A strand at a protein's surface poses a double chemical problem: its backbone needs precisely placed hydrogen-bond partners, while the greasy and polar side chains around it each need suitable company. Here that site belongs to a probable phosphoglycerate mutase from Bacillota, and the binder is a 77-residue minibinder. Every structure and effect described is computed, not measured.

Target sequence: MKSVYLIRHGQTLFNKQKKIQGFSDSPLTEVGIKQAAIAGKHVLDLNLKFDDAYSSTSERASDTLELIADVPYKRIKGLREWNFGDLEAEGEHLNPPLPYRDFFVQFGGEDEFDFQHRINTTITQLAEESDGENILMVSHGAMCIMFLGKTNKD

Starting binder: MTEKQERIVATGREIIAMAGDIEPELTEVTTTEDDGKRIIKVIFEIDPPRAIIILYLLQDEDDPEVLAMILKVPFKN

In silico complex, binder last:
Amino acid sequence: MKSVYLIRHGQTLFNKQKKIQGFSDSPLTEVGIKQAAIAGKHVLDLNLKFDDAYSSTSERASDTLELIADVPYKRIKGLREWNFGDLEAEGEHLNPPLPYRDFFVQFGGEDEFDFQHRINTTITQLAEESDGENILMVSHGAMCIMFLGKTNKD
Amino acid sequence: MTEKQERIVATGREIIAMAGDIEPELTEVTTTEDDGKRIIKVIFEIDPPRAIIILYLLQDEDDPEVLAMILKVPFKN
Repeated sequence: MKSVYLIRHGQTLFNKQKKIQGFSDSPLTEVGIKQAAIAGKHVLDLNLKFDDAYSSTSERASDTLELIADVPYKRIKGLREWNFGDLEAEGEHLNPPLPYRDFFVQFGGEDEFDFQHRINTTITQLAEESDGENILMVSHGAMCIMFLGKTNKD
Repeated sequence: MTEKQERIVATGREIIAMAGDIEPELTEVTTTEDDGKRIIKVIFEIDPPRAIIILYLLQDEDDPEVLAMILKVPFKN
């Protein structure tokens, strides 16, 4: 039995500014660093030892991972947030209500199926390739929600 | 539970509902302090032992802010 600990990165400048942030990136805020510290405290309180660790290739994710745990880790492109295409860095008010479906395709982004397939394939492959029992993955908000929906049967 | 804890739990259920038609089981509500601020830890289990969702929310008078979200998901070897 393996356990994947999937943790969302801390608040970034784009989050604070209410800007769309998928493949684009911005630095963690002071609040974001505190959020990472809370996640790290949880890991410490559980006395968890991670056998393998991964972040997305986005710096906001790798910076968050480094604040959570002092472990070797790999940066994985497949763990990146939803690609919002040309709407990256635009105002969040442009987001449609959930479910997004194919809305971002017109802007060169990912549709819901492609995004969900990417996160499921990536997480499953990393978990299968790990020989350890506890696996750390630091990623993004929409990714966490969509992976949670996939693990709910049917 | 206090009224503030109940509101935070409801916020957690709304977040989980964004993922679909999921029936979470509330297994823990704990209030702690960090740097003079009250933080509510909420643990949900989904189809145990399939997934555990841990939320840390800042206790506030308006909208609770999610400080951390941690998913523990079991995988077969």

In the starting model, the binder's fourth strand pairs with the target's first through backbone hydrogen bonds to K2, V4 and L6. Binder I70 faces target I7, A39 and H42, while the binder's first helix covers target I145 and L148. Each mutant is built on, and compared with, the current lead, initially this design.

What do V73I and P74D do in the binder's pairing strand? Predicted affinity increases, and this mutant becomes the current lead. I73 keeps its backbone bond to target V4 and its contact with F147, and now reaches L6. D74 still touches target M1 and adds a hydrogen bond to S3. Better filling, the new bond or the removal of a proline from a strand could each contribute.

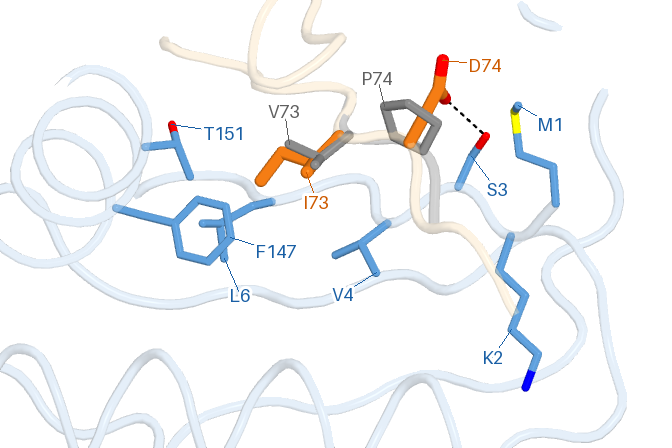
V73I and P74D near target S3, V4, L6 and F147, with old side chains gray, new ones orange and target residues blue. In every panel, a dashed line is a polar contact in that particular model; the discussion ignores those that don't recur across predictions.

How does the same strand respond to M69F? Predicted binding is unchanged, so the lead stays. The ring keeps methionine's contact with target C144 and adds I145, but binder L71 loses C144 and I73 loses L6. The gains and losses may cancel.

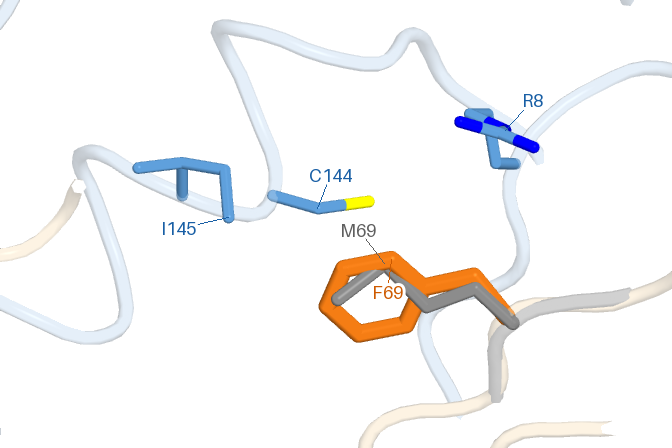
M69F beside target R8, C144 and I145.

What follows when E65D shortens an acidic side chain in a binder loop? The modelled interaction gets stronger, and the substitution is carried forward. E65 hydrogen-bonded to target Q35, whereas D65 does so through backbone. Elsewhere, binder D34 gains a salt bridge to target K41 and I39 meets target I38, so the benefit may come from a small resettling of the interface.

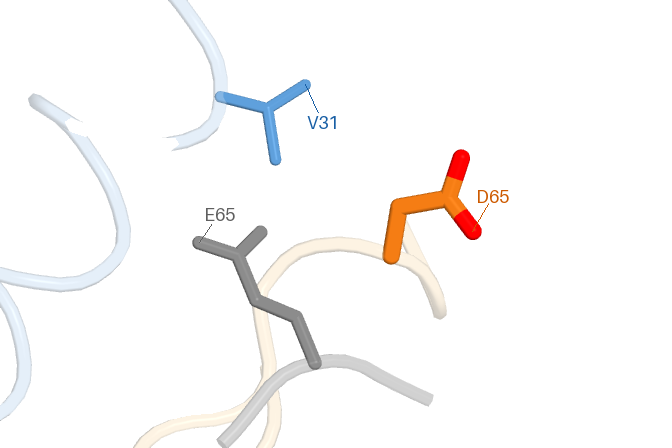
E65D near target V31, with the old binder laid onto the new pose.

What about P48H, in another binder loop? Computed binding holds steady, and the lead is kept. Histidine rests against target T151 and N152 just as proline did, suggesting that this contact does not require proline's ring.

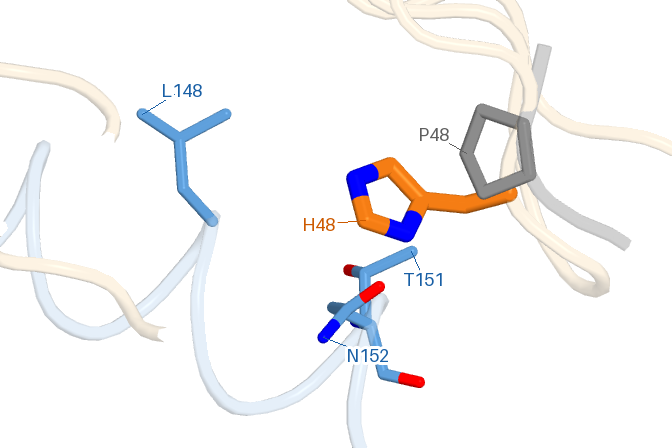
P48H beside target L148, T151 and N152.

How do T11V and M18Q fare in the first helix? Predicted affinity decreases sharply. Position 11 has no lasting target contact either way, and Q18 touches target I145 as methionine did. The binder's D34 salt bridge and P48 contacts disappear, but the local contacts do not reveal which substitution is responsible.

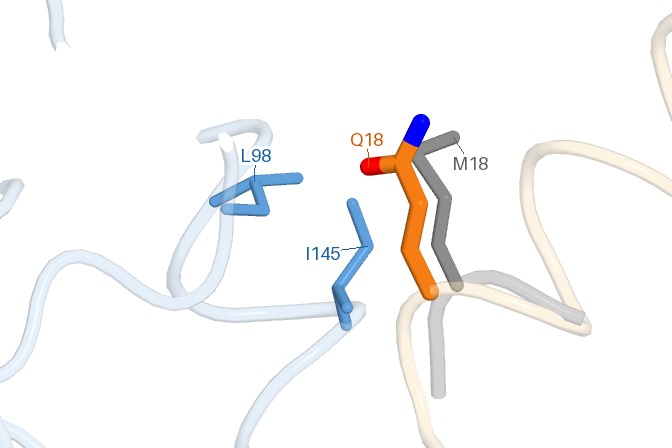
M18Q near target L98 and I145.

What happens with D74T alone? Computed binding goes down. Threonine still hydrogen-bonds to target S3 and also touches M1, yet the pose shifts and binder I22 leaves target L148 and N152. A bond to S3 is evidently not enough, and aspartate's charge or shape may help hold the binder in place.

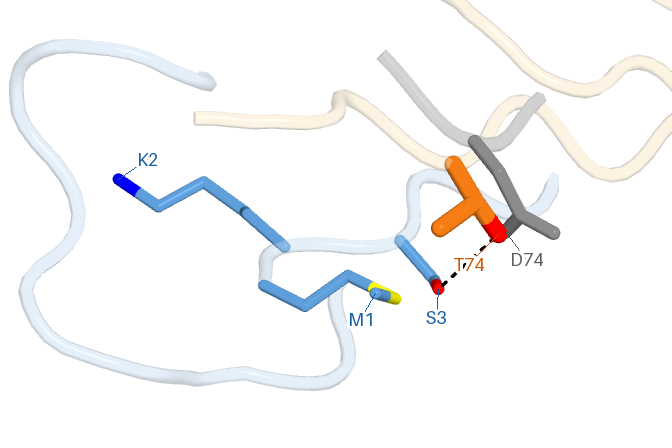
D74T beside target M1, K2 and S3.

Where does the combination D21S, K41E, L58E and I73L land? It comes out far behind in the prediction. Binder L58 lay against target I38 and H42, and glutamate gives up both, while L73 no longer reaches target L6. The binder's positions 21 and 41 had only marginal contact. Lost hydrophobic packing is a plausible cause, though no single substitution can be blamed.

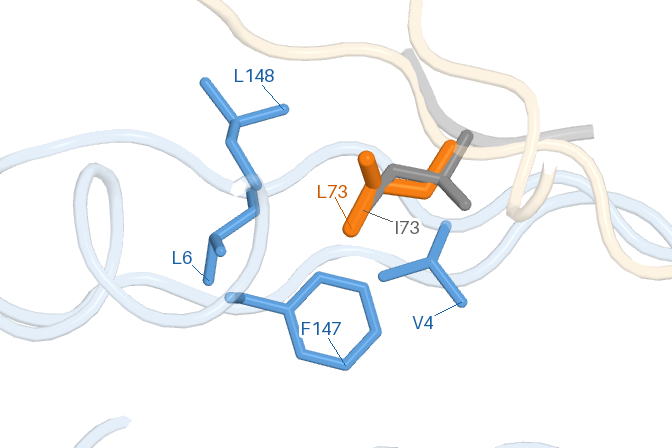
I73L among target V4, L6, F147 and L148.

What comes of the aromatic pair D65W and M69Y? Predicted binding is greatly reduced, and the pose moves. Y69 keeps contact with target C144, adds R8 and hydrogen-bonds to the backbone of G141, but W65 loses the bond to target Q35. Since phenylalanine was tolerated at 69, suspicion falls on the tryptophan or on tyrosine's hydroxyl.

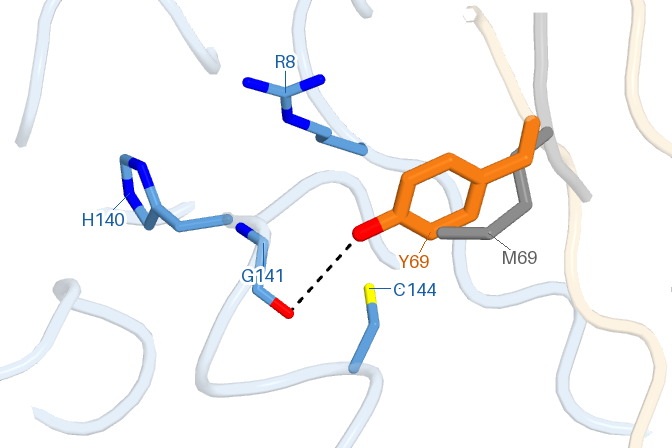
M69Y near target R8, H140, G141 and C144.

What is the effect of I70N, midway along the pairing strand? The modelled interaction gets much weaker. Isoleucine nestled against target I7, A39 and H42, whereas asparagine only grazes L6, I7 and H42. This lone substitution suggests that the largely nonpolar patch needs a hydrophobic side chain and offers an amide little in return for shedding water.

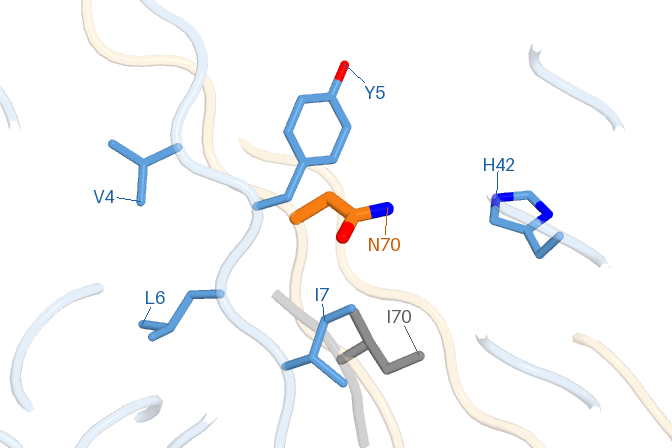
I70N near target L6, I7 and H42, with the old binder laid onto the new pose.

How does the binder take K41L, L67M, K72R and F75L together? Computed binding falls steeply. Binder positions 41 and 67 contribute little contact before or after, R72 adds target S3 to Y5, and L75 keeps phenylalanine's contacts with target K2, V4 and F147. Binder P48 and P49 lose hold of the target's C-terminal end, but the contacts at the substituted positions do not explain the drop.

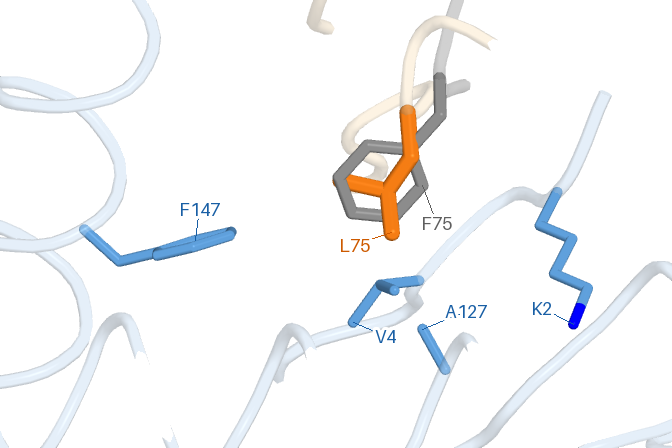
F75L beside target K2, V4, A127 and F147.

And the loop substitutions R50K and D63N? Predicted affinity decreases by a large margin. Binder R50 formed a salt bridge with target D154, which lysine fails to keep, and N63 loses a faint contact with target K34. Arginine's longer reach may matter in this lead, although its effect is not isolated.

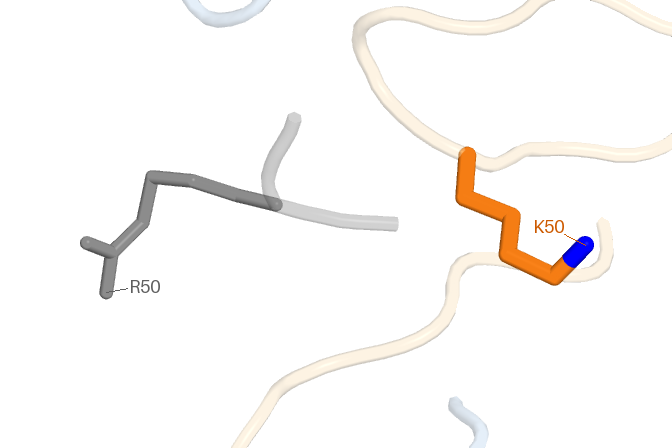
R50K, with the old binder laid onto the new pose and no target residue close enough to draw.

What results from I8L, I54H, Y56I and M69L? Predicted binding is improved, and all four pass into the new current lead. Binder positions 8 and 54 make no steady target contact, and I56 only brushes target H42, where tyrosine sat more closely. L69 gives up target C144 but makes a backbone bond to R8, while binder A68 meets target A39. Firmer strand pairing is one possible explanation, but the credit belongs to the set.

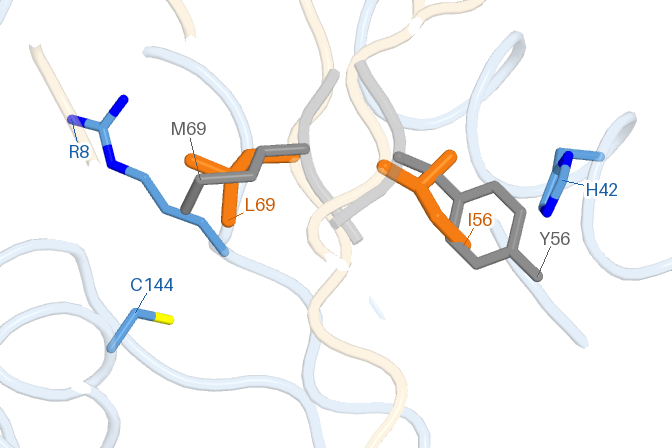
M69L and Y56I near target R8, H42 and C144.

What if L69M restores methionine while F75W enlarges the ring near the strand's end? The prediction is about level, and the lead stands. M69 touches target R8 and C144 without the backbone bond, so leucine may not have been decisive in the previous mutant. W75 keeps target V4 and A127 and adds I123 and F147, but loses the backbone bond to K2.

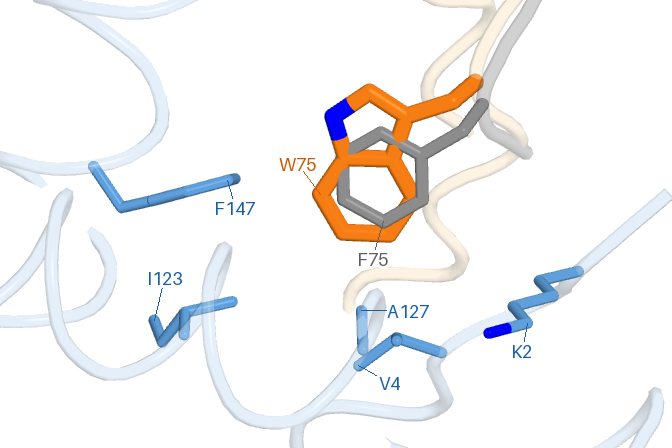
F75W among target K2, V4, I123, A127 and F147.

How do I46L, I56K, L67I and L71I play out? Computed binding drops a long way, and the binder settles differently. K56 gains a hydrogen bond to target H42 and I67 a backbone bond to Q35. However, L46 loses target L148, I71 loses C144, and the binder's first helix gives up contacts with I145 and L148. The new bonds apparently cannot make up for the disturbed hydrophobic packing.

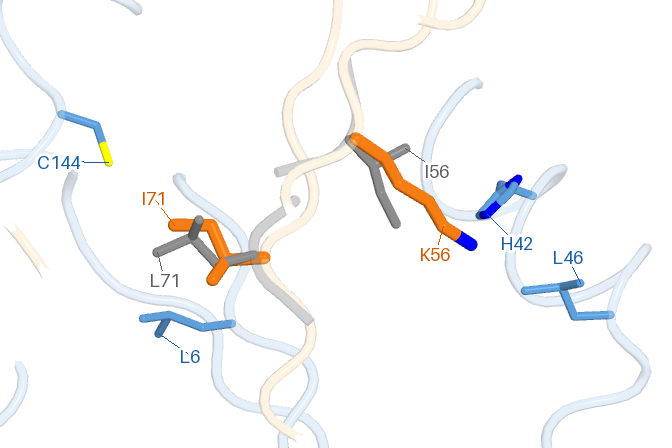
L71I and I56K near target L6, H42, L46 and C144.

What does a positive charge do in L69R? Predicted affinity barely moves, and the lead is unchanged. R69 keeps the backbone bond to target R8 and lies along its side chain despite their like charges. The position is probably exposed enough for water to soften the repulsion.

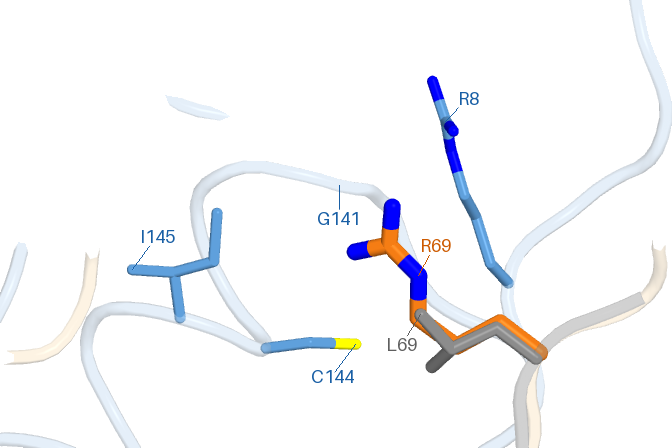
L69R beside target R8, G141, C144 and I145.

What is the outcome of R50V, I53L, I70E and F75N? The modelled interaction gets weaker. Binder position 50 has little contact either way, and L53 keeps target L148 and T151. E70 still touches target I7 and hydrogen-bonds to H42, while N75 keeps its backbone bond to target K2 but abandons V4 and A127. Polar groups at two formerly hydrophobic positions are the likeliest cost, consistent with I70N.

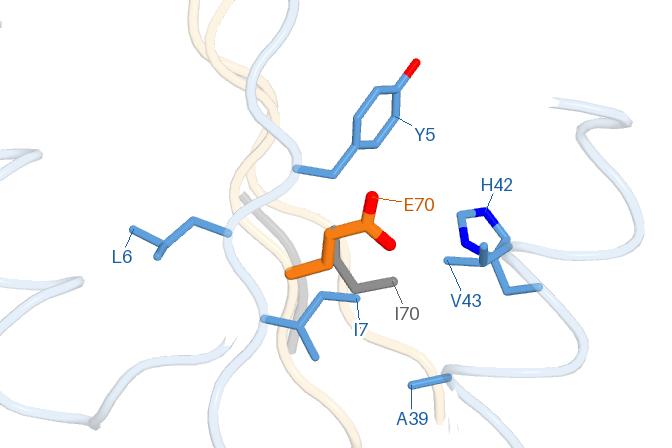
I70E near target I7, A39 and H42.

How about M18E, E45R, D65E and F75W? Predicted binding stays about the same, so none is adopted. E18 touches target L98 as well as I145, R45 stays clear of the target, and E65 keeps the backbone bond to target Q35. W75 again adds target I123 while losing the bond to K2. Glutamate's acceptance at 18 warns against blaming polarity alone for the earlier M18Q mutant.

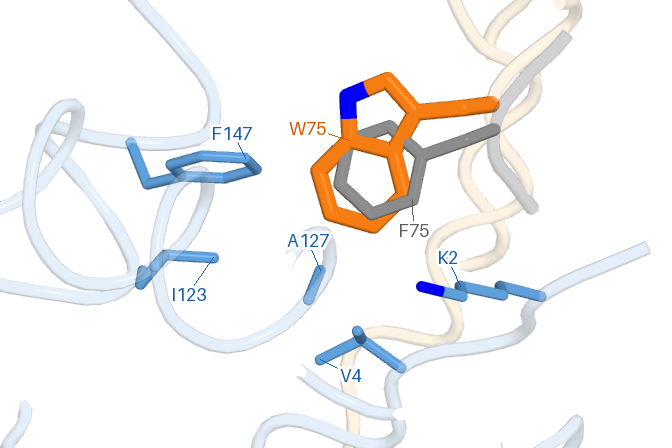
F75W near target V4, I123, A127 and F147.

What do P49G, V66F, L71V and D74L bring? This mutant comes out well behind in the prediction, by a large margin. G49 loses target D154, F66 trades Q35 for V31, V71 loses side-chain contact with L6, and L74 cannot hydrogen-bond to S3. The losses at binder positions 71 and 74 echo earlier mutants, though any of the four could contribute.

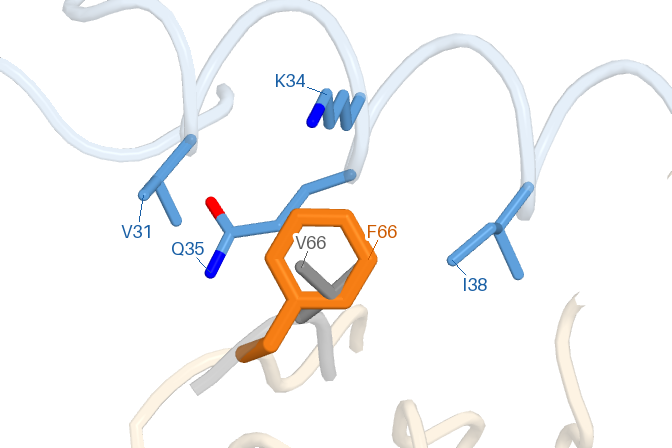
V66F among target V31, K34, Q35 and I38.

What changes with P49S and A68I? Computed binding is essentially the same, and the lead is retained. S49 hydrogen-bonds to the backbone of target D154, where proline simply touched that residue. I68 extends alanine's contact with target A39 to I7, Q35 and I38. There seems to be room here, but filling it brings no clear gain in this pairing.

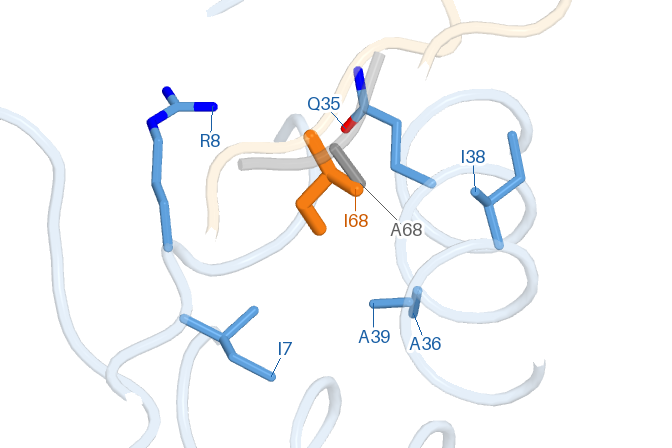
A68I among target I7, Q35, I38 and A39.

The best design overall is therefore the lead carrying I8L, I54H, Y56I, E65D, M69L, V73I and P74D. Its predicted binding is far stronger than the starting binder's, and its interface is modelled with confidence.

Final binder: MTEKQERLVATGREIIAMAGDIEPELTEVTTTEDDGKRIIKVIFEIDPPRAIIHLILLQDEDDPDVLALILKIDFKN

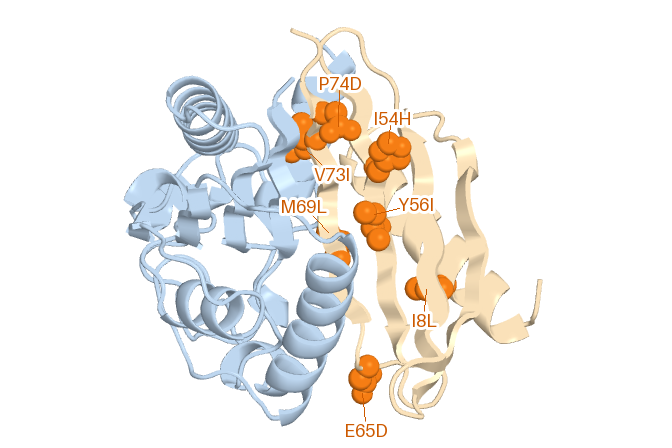
The final complex, with the target pale blue, the binder pale orange and side chains that differ from the start as orange spheres.

The predictions favor a binder strand whose positions 69, 71, 73 and 75 pair with the backbone of target R8, L6, V4 and K2. They most clearly favor a hydrophobic side chain at binder 70, against target I7 and H42, and aspartate at 74, beside S3. Evidence from combined substitutions also supports leucine at 71, isoleucine at 73 and an aromatic ring at 75 for the greasy surface around target V4, L6, A127, C144 and F147. Around that strand, the favored design has hydrophobic cover for target I38 and L148, from binder residues such as L58 and I46, and aspartate at 65 near target Q35.

Binder positions 48 and 69 accept varied side chains, and extra contacts there or at 68 need not raise predicted affinity. The changes to avoid are polar residues at 70, replacement of D74, and combinations that trade hydrophobic packing for scattered hydrogen bonds.